Helical minibinder designs against a Geobacter hemerythrin family protein

The binder covered a mostly helical face of a hemerythrin family protein from Geobacter, where aromatic side chains lay beside a stretch of charged and polar ones. All structures and binding outcomes here came from prediction rather than measurement.

Target sequence: MGTADSSASNSNKASQKFIVWQDSYSVGVPKLDGQHKKIIDLINEVYDYLQGRTGLLDLGRILDDLSTYTQNHFADEEQLLRLAKYPEYEEHKKHHDWMMQRTRSIRSEYREKREDLSWELMDFLKKWWLSHIQSNDARYVPYVK

Starting binder, a 65-residue design with two helices: MSKKERRKIASAIYDIIVSFDEQIAEVYKEYFKNGKSPKLYETIRELYKMQMEFFDMLDEVLKEQ

The predicted pose of the binder on its target:
Amino acid sequence: MGTADSSASNSNKASQKFIVWQDSYSVGVPKLDGQHKKIIDLINEVYDYLQGRTGLLDLGRILDDLSTYTQNHFADEEQLLRLAKYPEYEEHKKHHDWMMQRTRSIRSEYREKREDLSWELMDFLKKWWLSHIQSNDARYVPYVK
Amino acid sequence: MSKKERRKIASAIYDIIVSFDEQIAEVYKEYFKNGKSPKLYETIRELYKMQMEFFDMLDEVLKEQ
């Protein structure tokens, strides 16, 4: 019976979100920040599906949405970087092109063979997007404000 | 090589690619602190070049045919 817990706030991790937005992820451009938040939301939806949560949309639809939204986001970001004459544009686009190819492959594998999605896939999505935002995107911030 | 093994190798290559991003970020900090030193910029370009070689390797590993 005691409700003891003095200091440990471990139970305060009540959030079920796989990735939680942090202000440090901002690139200082509201449109791009909004797009990054939406992509994080879509990744969290894939995670919720894999956790068996009720009321989720069909996984195929979620992956289609992730693929389409990512493509549109990369196009908008690349246009901004071109207009800003960002010196490392080509390297940044290579990261985008690779991820776009990867995202399409994930969708195709699910639709064709219904491959088991795995923790390794979720870990990859989290690593790529957070590294991309916090490293590759942060690098262009001085050029775009 | 099985599909599972191929994916594990690809994941390891991607971790290396991410480590280059970390190194590039550190050199960029020094670049801006040191008046945009041409030597530091050349180091940044070399790190990107090596990273792109790992992207090429990753693409090769992910091709199944």

The first mutant, p.Arg7Lys/p.Tyr14Phe, scored above the starting design and became the incumbent. On helix 1, Tyr14 had rested against target Phe124 and Trp128, hydrogen bonding to the latter. Phe14 gave up that bond but also reached Trp98 and Lys127, suggesting that a nonpolar ring suited this aromatic patch. Position 7 moved its salt bridge from target Glu109 to Glu115, so credit could not be divided.

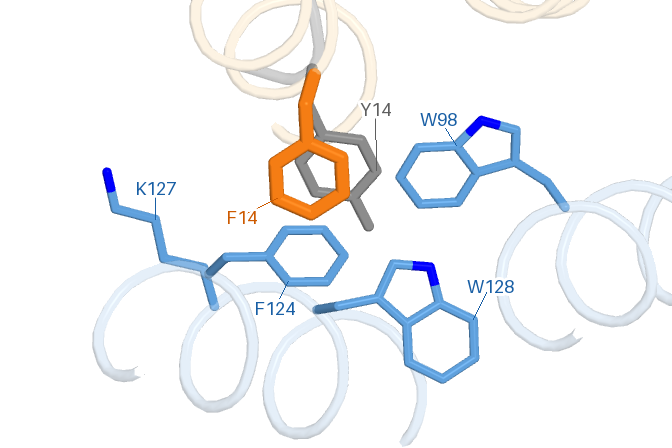
Binder p.Tyr14Phe, old side chain gray and new orange, with target Trp98, Phe124, Lys127 and Trp128 in blue. Throughout, dashed lines are the polar contacts of just the one model drawn; a bond that most other predictions lack is treated as absent in the text.

With p.Tyr41Arg/p.Tyr48Ile/p.Gln51Leu, computed binding went down sharply. These helix 2 residues had hydrogen bonded to target Glu88, Arg139 and His95, respectively. The mutant could not be placed reliably, perhaps because so many polar contacts were disturbed together.

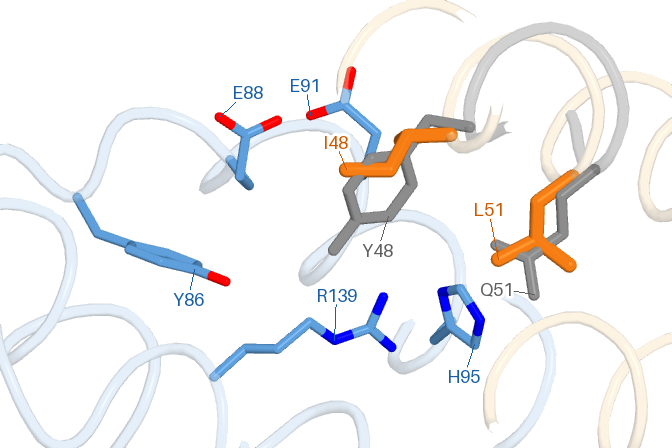
Binder p.Tyr48Ile/p.Gln51Leu, laid onto the earlier pose, near target Glu88, Glu91, His95 and Arg139.

The pair p.Val18Phe/p.Tyr48Trp was predicted to be strongly deleterious. Val18 had only grazed target Ser131, while Tyr48 had lain against Glu88 and Glu91. Either larger side chain might have crowded the interface, but the pose was too uncertain to tell.

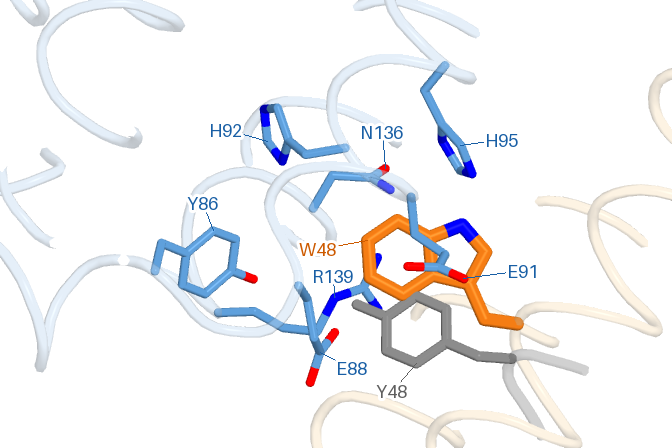
Binder p.Tyr48Trp near target Glu88, Glu91, His95 and Arg139.

The modelled interaction got stronger with p.Tyr48Asp/p.Asp56Glu, and both replacements were kept. Asp48 formed a salt bridge with target Arg139, which binder Asp21 stopped making, but sat close to the like charges of Glu88 and Glu91. Glu56 lost the bridge from Asp56 to target Lys94. These mixed changes did not readily explain the gain.

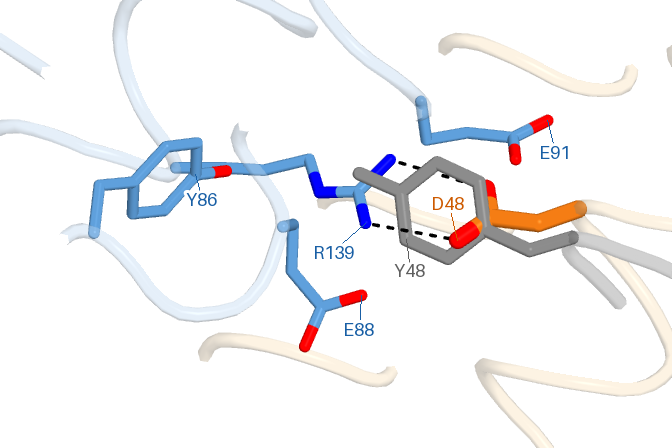
Binder p.Tyr48Asp near target Tyr86, Glu88, Glu91 and Arg139.

Mutant p.Phe14Tyr/p.Ala25Thr scored below the incumbent. Tyr14 retained the aromatic neighbors but lost target Lys127, while Thr25 simply leaned on Ser135 as alanine had. Binder Asp59 and Leu62 also let go of target Trp98 and Arg102. The added hydroxyl at 14 may have unsettled this end of the interface.

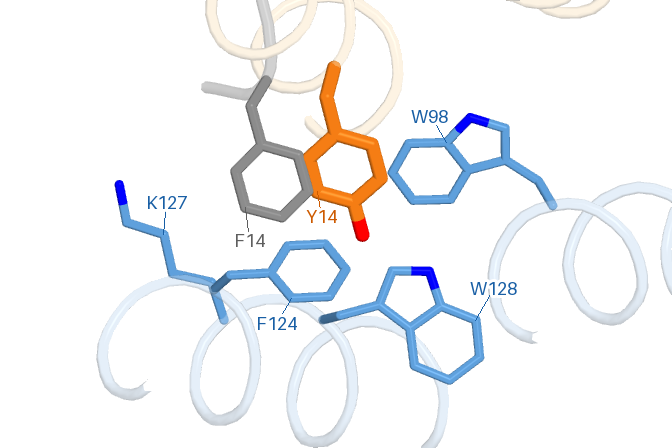
Binder p.Phe14Tyr with target Trp98, Phe124, Lys127 and Trp128.

The combination p.Phe14Tyr/p.Tyr41Lys/p.Asp48Tyr was computed to be highly unfavorable. Tyr14 again missed target Lys127, Lys41 traded ring packing and a hydrogen bond for a salt bridge with Glu88, and Tyr48 touched Glu91 without holding Arg139. The binder shifted, pulling its Tyr28 off Glu88 and its Phe32 off Tyr143. The new charge pair apparently could not offset these losses.

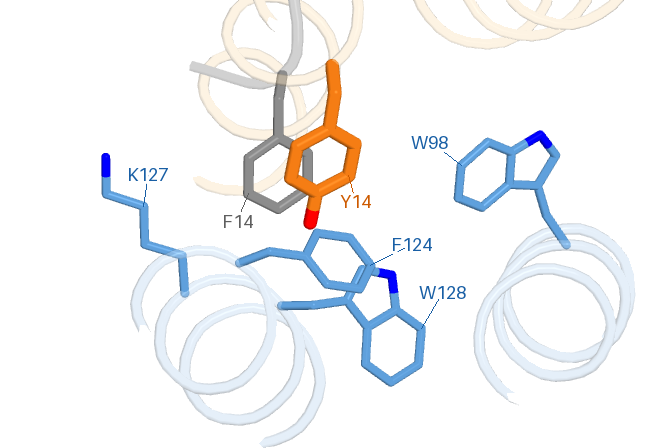
Binder p.Phe14Tyr in this mutant, beside target Trp98, Phe124, Lys127 and Trp128.

Computed binding went up with p.Ala25Thr/p.Asp48Tyr/p.Met52Phe, which became the incumbent. Thr25 now hydrogen bonded to target Arg139 and the Ser135 backbone. Tyr48 removed the like-charge clash, covered Glu88 and Glu91, and bonded to Arg139, with which binder Asp21 regained its salt bridge. Met52 had met only Lys94, whereas the broader Phe52 also reached Glu91 and His95. Thr25 and Tyr48 had each appeared in a lower-scoring mutant, so their value probably depended on their neighbors.

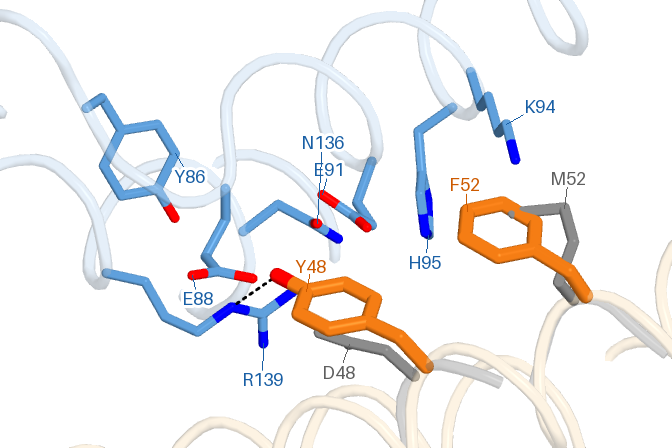
Binder p.Asp48Tyr/p.Met52Phe with target Glu88, Glu91, Lys94, His95 and Arg139.

Mutant p.Ile24Trp/p.Thr25Asn scored far below the incumbent. Trp24 lay on target Arg139 as isoleucine had, finding no new partner for its bulk. Asn25 bonded to the Gln134 backbone instead of Arg139 and the Ser135 backbone, suggesting that threonine's short reach fitted better.

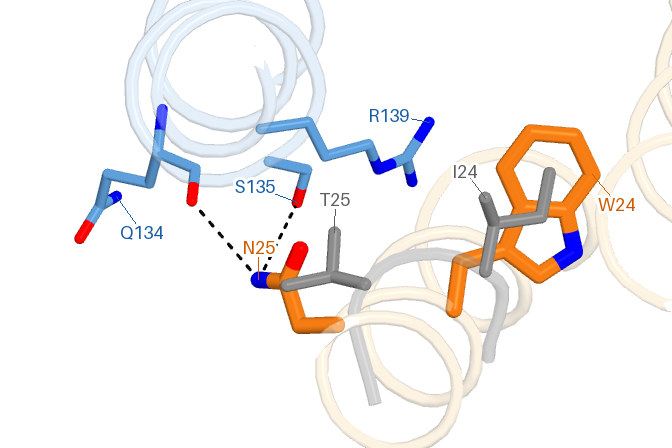
Binder p.Ile24Trp/p.Thr25Asn with target Gln134, Ser135 and Arg139.

For p.Ile24Val/p.Phe32Tyr, the modelled interaction got much weaker. The smaller Val24 still touched target Arg139, but Tyr32 exchanged packing on Pro142 and Tyr143 for a hydrogen bond to Tyr143. Binder Asp21 also lost its Arg139 salt bridge. Polar contact seemed a poor substitute for nonpolar cover at 32.

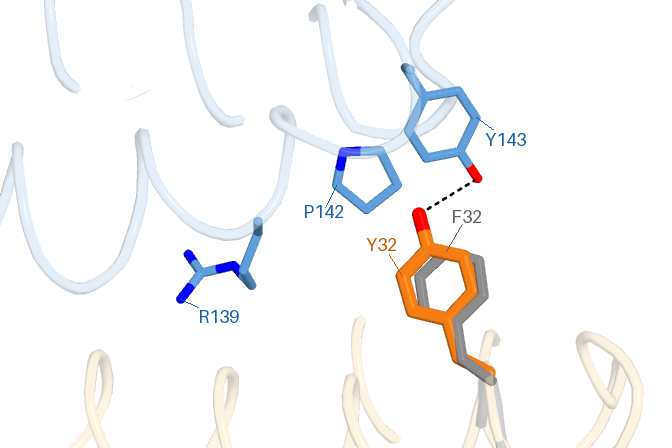
Binder p.Phe32Tyr with target Arg139, Pro142 and Tyr143.

The replacements p.Ser11Asp/p.Phe55Thr were predicted to be severely deleterious, and no dependable pose emerged. Ser11 had lacked a consistent partner, whereas Phe55 had packed against target His95 and Trp98. Losing that ring was the likelier cause, although the added charge was not tested alone.

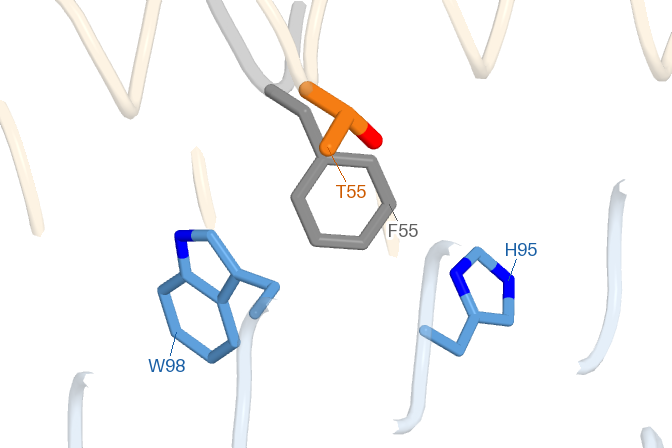
Binder p.Phe55Thr near target His95 and Trp98.

Computed binding went down steeply with p.Tyr28Trp/p.Arg45Asn. Tyr28 had rested on target Glu88 and Arg139, and Arg45 had formed salt bridges with Glu88 and Glu91, which neutral asparagine could not. The binder adopted another pose, with Trp28 against Trp98 and Phe124 and Asn45 bonded to Lys127, suggesting that the original anchorage had failed.

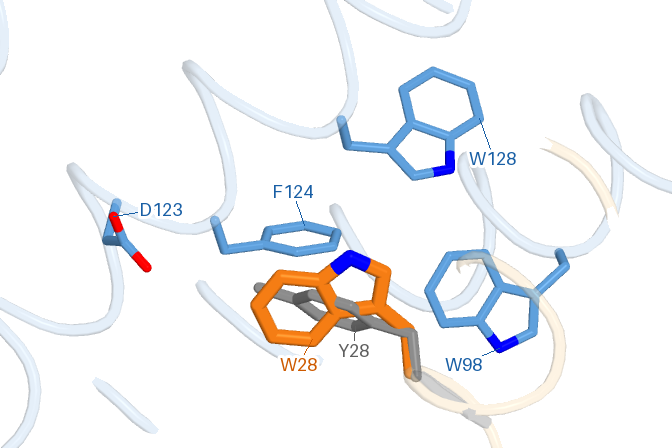
Binder p.Tyr28Trp, the old binder laid onto the new pose, with target Trp98, Phe124 and Trp128.

Next, p.Asp21Glu/p.Phe32Glu was computed to be very unfavorable. The longer Glu21 preserved the salt bridge to target Arg139 but bonded to His95 instead of Asn136. Glu32, like tyrosine before it, bonded to Tyr143 and abandoned the packing there and on Pro142, again pointing to a nonpolar preference.

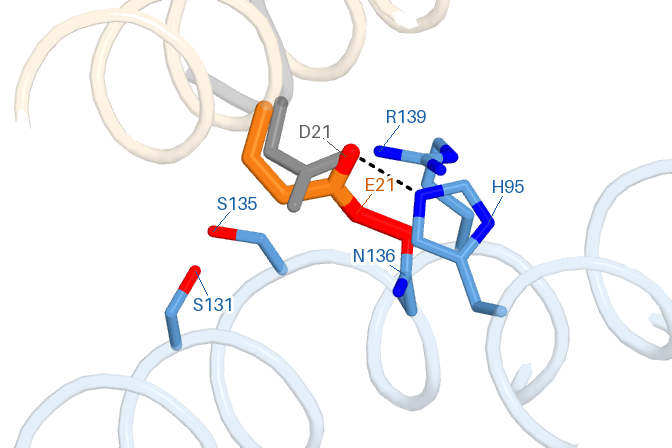
Binder p.Asp21Glu with target His95, Ser135, Asn136 and Arg139.

Mutant p.Glu22Arg/p.Glu42Lys scored above the incumbent and replaced it. Position 22 only brushed target Ser135 before and after, and position 42 had no lasting partner. Binder Asp21 gained a hydrogen bond to Ser131, but direct contacts explained little. A less negative binder may have suited the acidic patch around target Glu88 and Glu91.

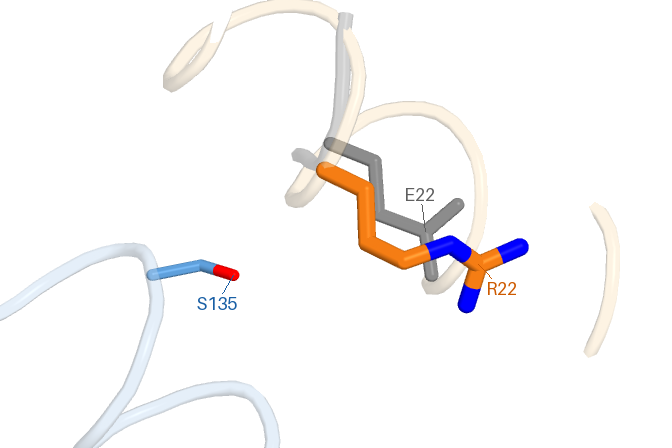
Binder p.Glu22Arg beside target Ser135.

The triple replacement p.Val18Gly/p.Asp21Ala/p.Phe55Trp made the modelled interaction far weaker and left the pose unresolved. Alanine could not reproduce Asp21's bonds to target Ser131, Asn136 and Arg139. Glycine might also have loosened helix 1, and tryptophan might have crowded target His95 and Trp98.

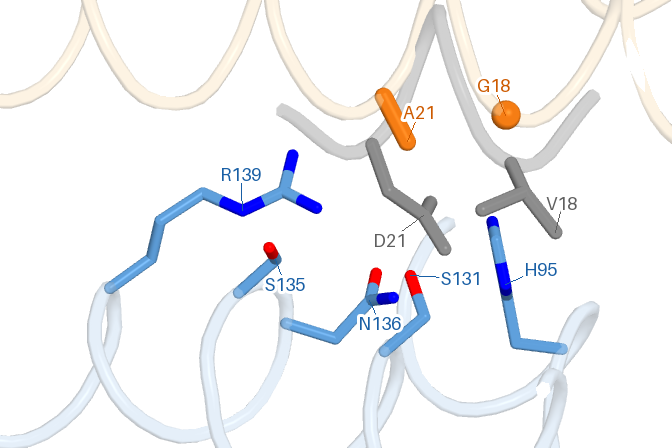
Binder p.Val18Gly/p.Asp21Ala, laid onto the earlier pose, near target Ser131, Ser135, Asn136 and Arg139.

With p.Tyr48Phe/p.Phe52His, computed binding went down by a wide margin. Phe48 still covered target Glu88 and Glu91 but lacked the hydroxyl to bond with Arg139. The smaller, more polar His52 lost steady contact with Glu91, Lys94 and His95. Either loss could have been responsible.

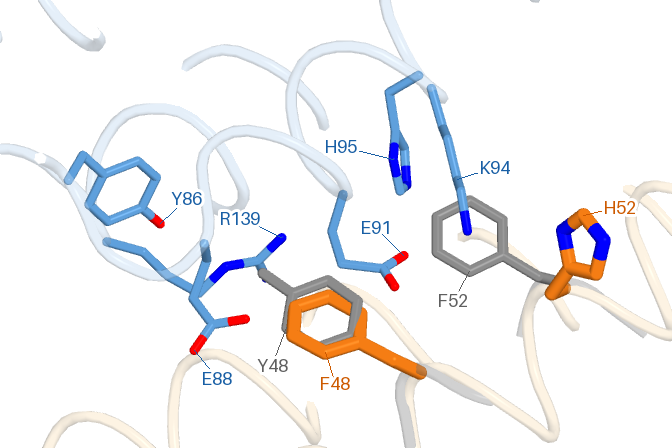
Binder p.Tyr48Phe/p.Phe52His with target Glu88, Glu91, Lys94, His95 and Arg139.

Mutant p.Tyr28Val/p.Asp59Trp scored far below the incumbent. Tyr28's packing on target Glu88 and Arg139 disappeared, as did Asp59's hydrogen bond to Trp98. The binder moved elsewhere, setting Val28 against target Tyr25 and Val27, and Trp59 among target Leu56, Leu59 and Leu63. The exposed tryptophan may have favored this other hydrophobic surface.

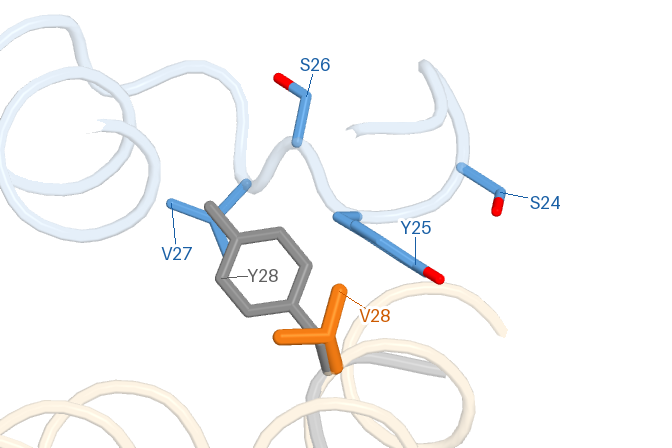
Binder p.Tyr28Val, the old binder laid onto the new pose, with target Ser24, Tyr25, Ser26 and Val27.

The best design overall carried p.Arg7Lys/p.Tyr14Phe/p.Glu22Arg/p.Ala25Thr/p.Glu42Lys/p.Met52Phe/p.Asp56Glu, with its original Tyr48 restored. It scored far above the start and had a confidently predicted interface.

Final binder: MSKKERKKIASAIFDIIVSFDRQITEVYKEYFKNGKSPKLYKTIRELYKMQFEFFEMLDEVLKEQ

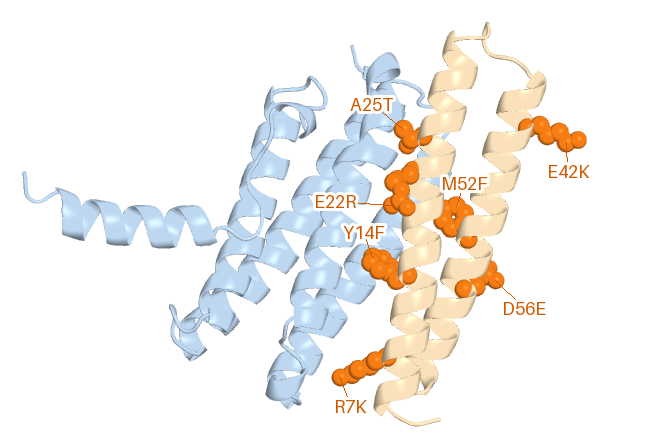
The final complex, target pale blue and binder pale orange, with side chains differing from the start as orange spheres.

Although no replacement was tested alone, the predictions favored phenylalanine at several binder positions: 14 against target Trp98, Phe124, Lys127 and Trp128; 32 against Pro142 and Tyr143; 52 against Glu91, Lys94 and His95; and 55 against His95 and Trp98. Around target Arg139, they favored a short acid at 21, isoleucine at 24, threonine at 25 and tyrosine at 28. Position 48 did well with side chains that bonded to Arg139, whether aspartate or, in the best design, tyrosine. Binder Tyr41 and Arg45 held the target's acidic patch, with support elsewhere from Asp15 on Lys127, Gln51 on His95 and Asp59 on Trp98, while positive charge was welcome at peripheral positions 22 and 42. The predictions argued against polar substitutes for the phenylalanines, against resizing residues 21, 24 or 28, and against adding tryptophan, since every mutant that introduced one scored far lower.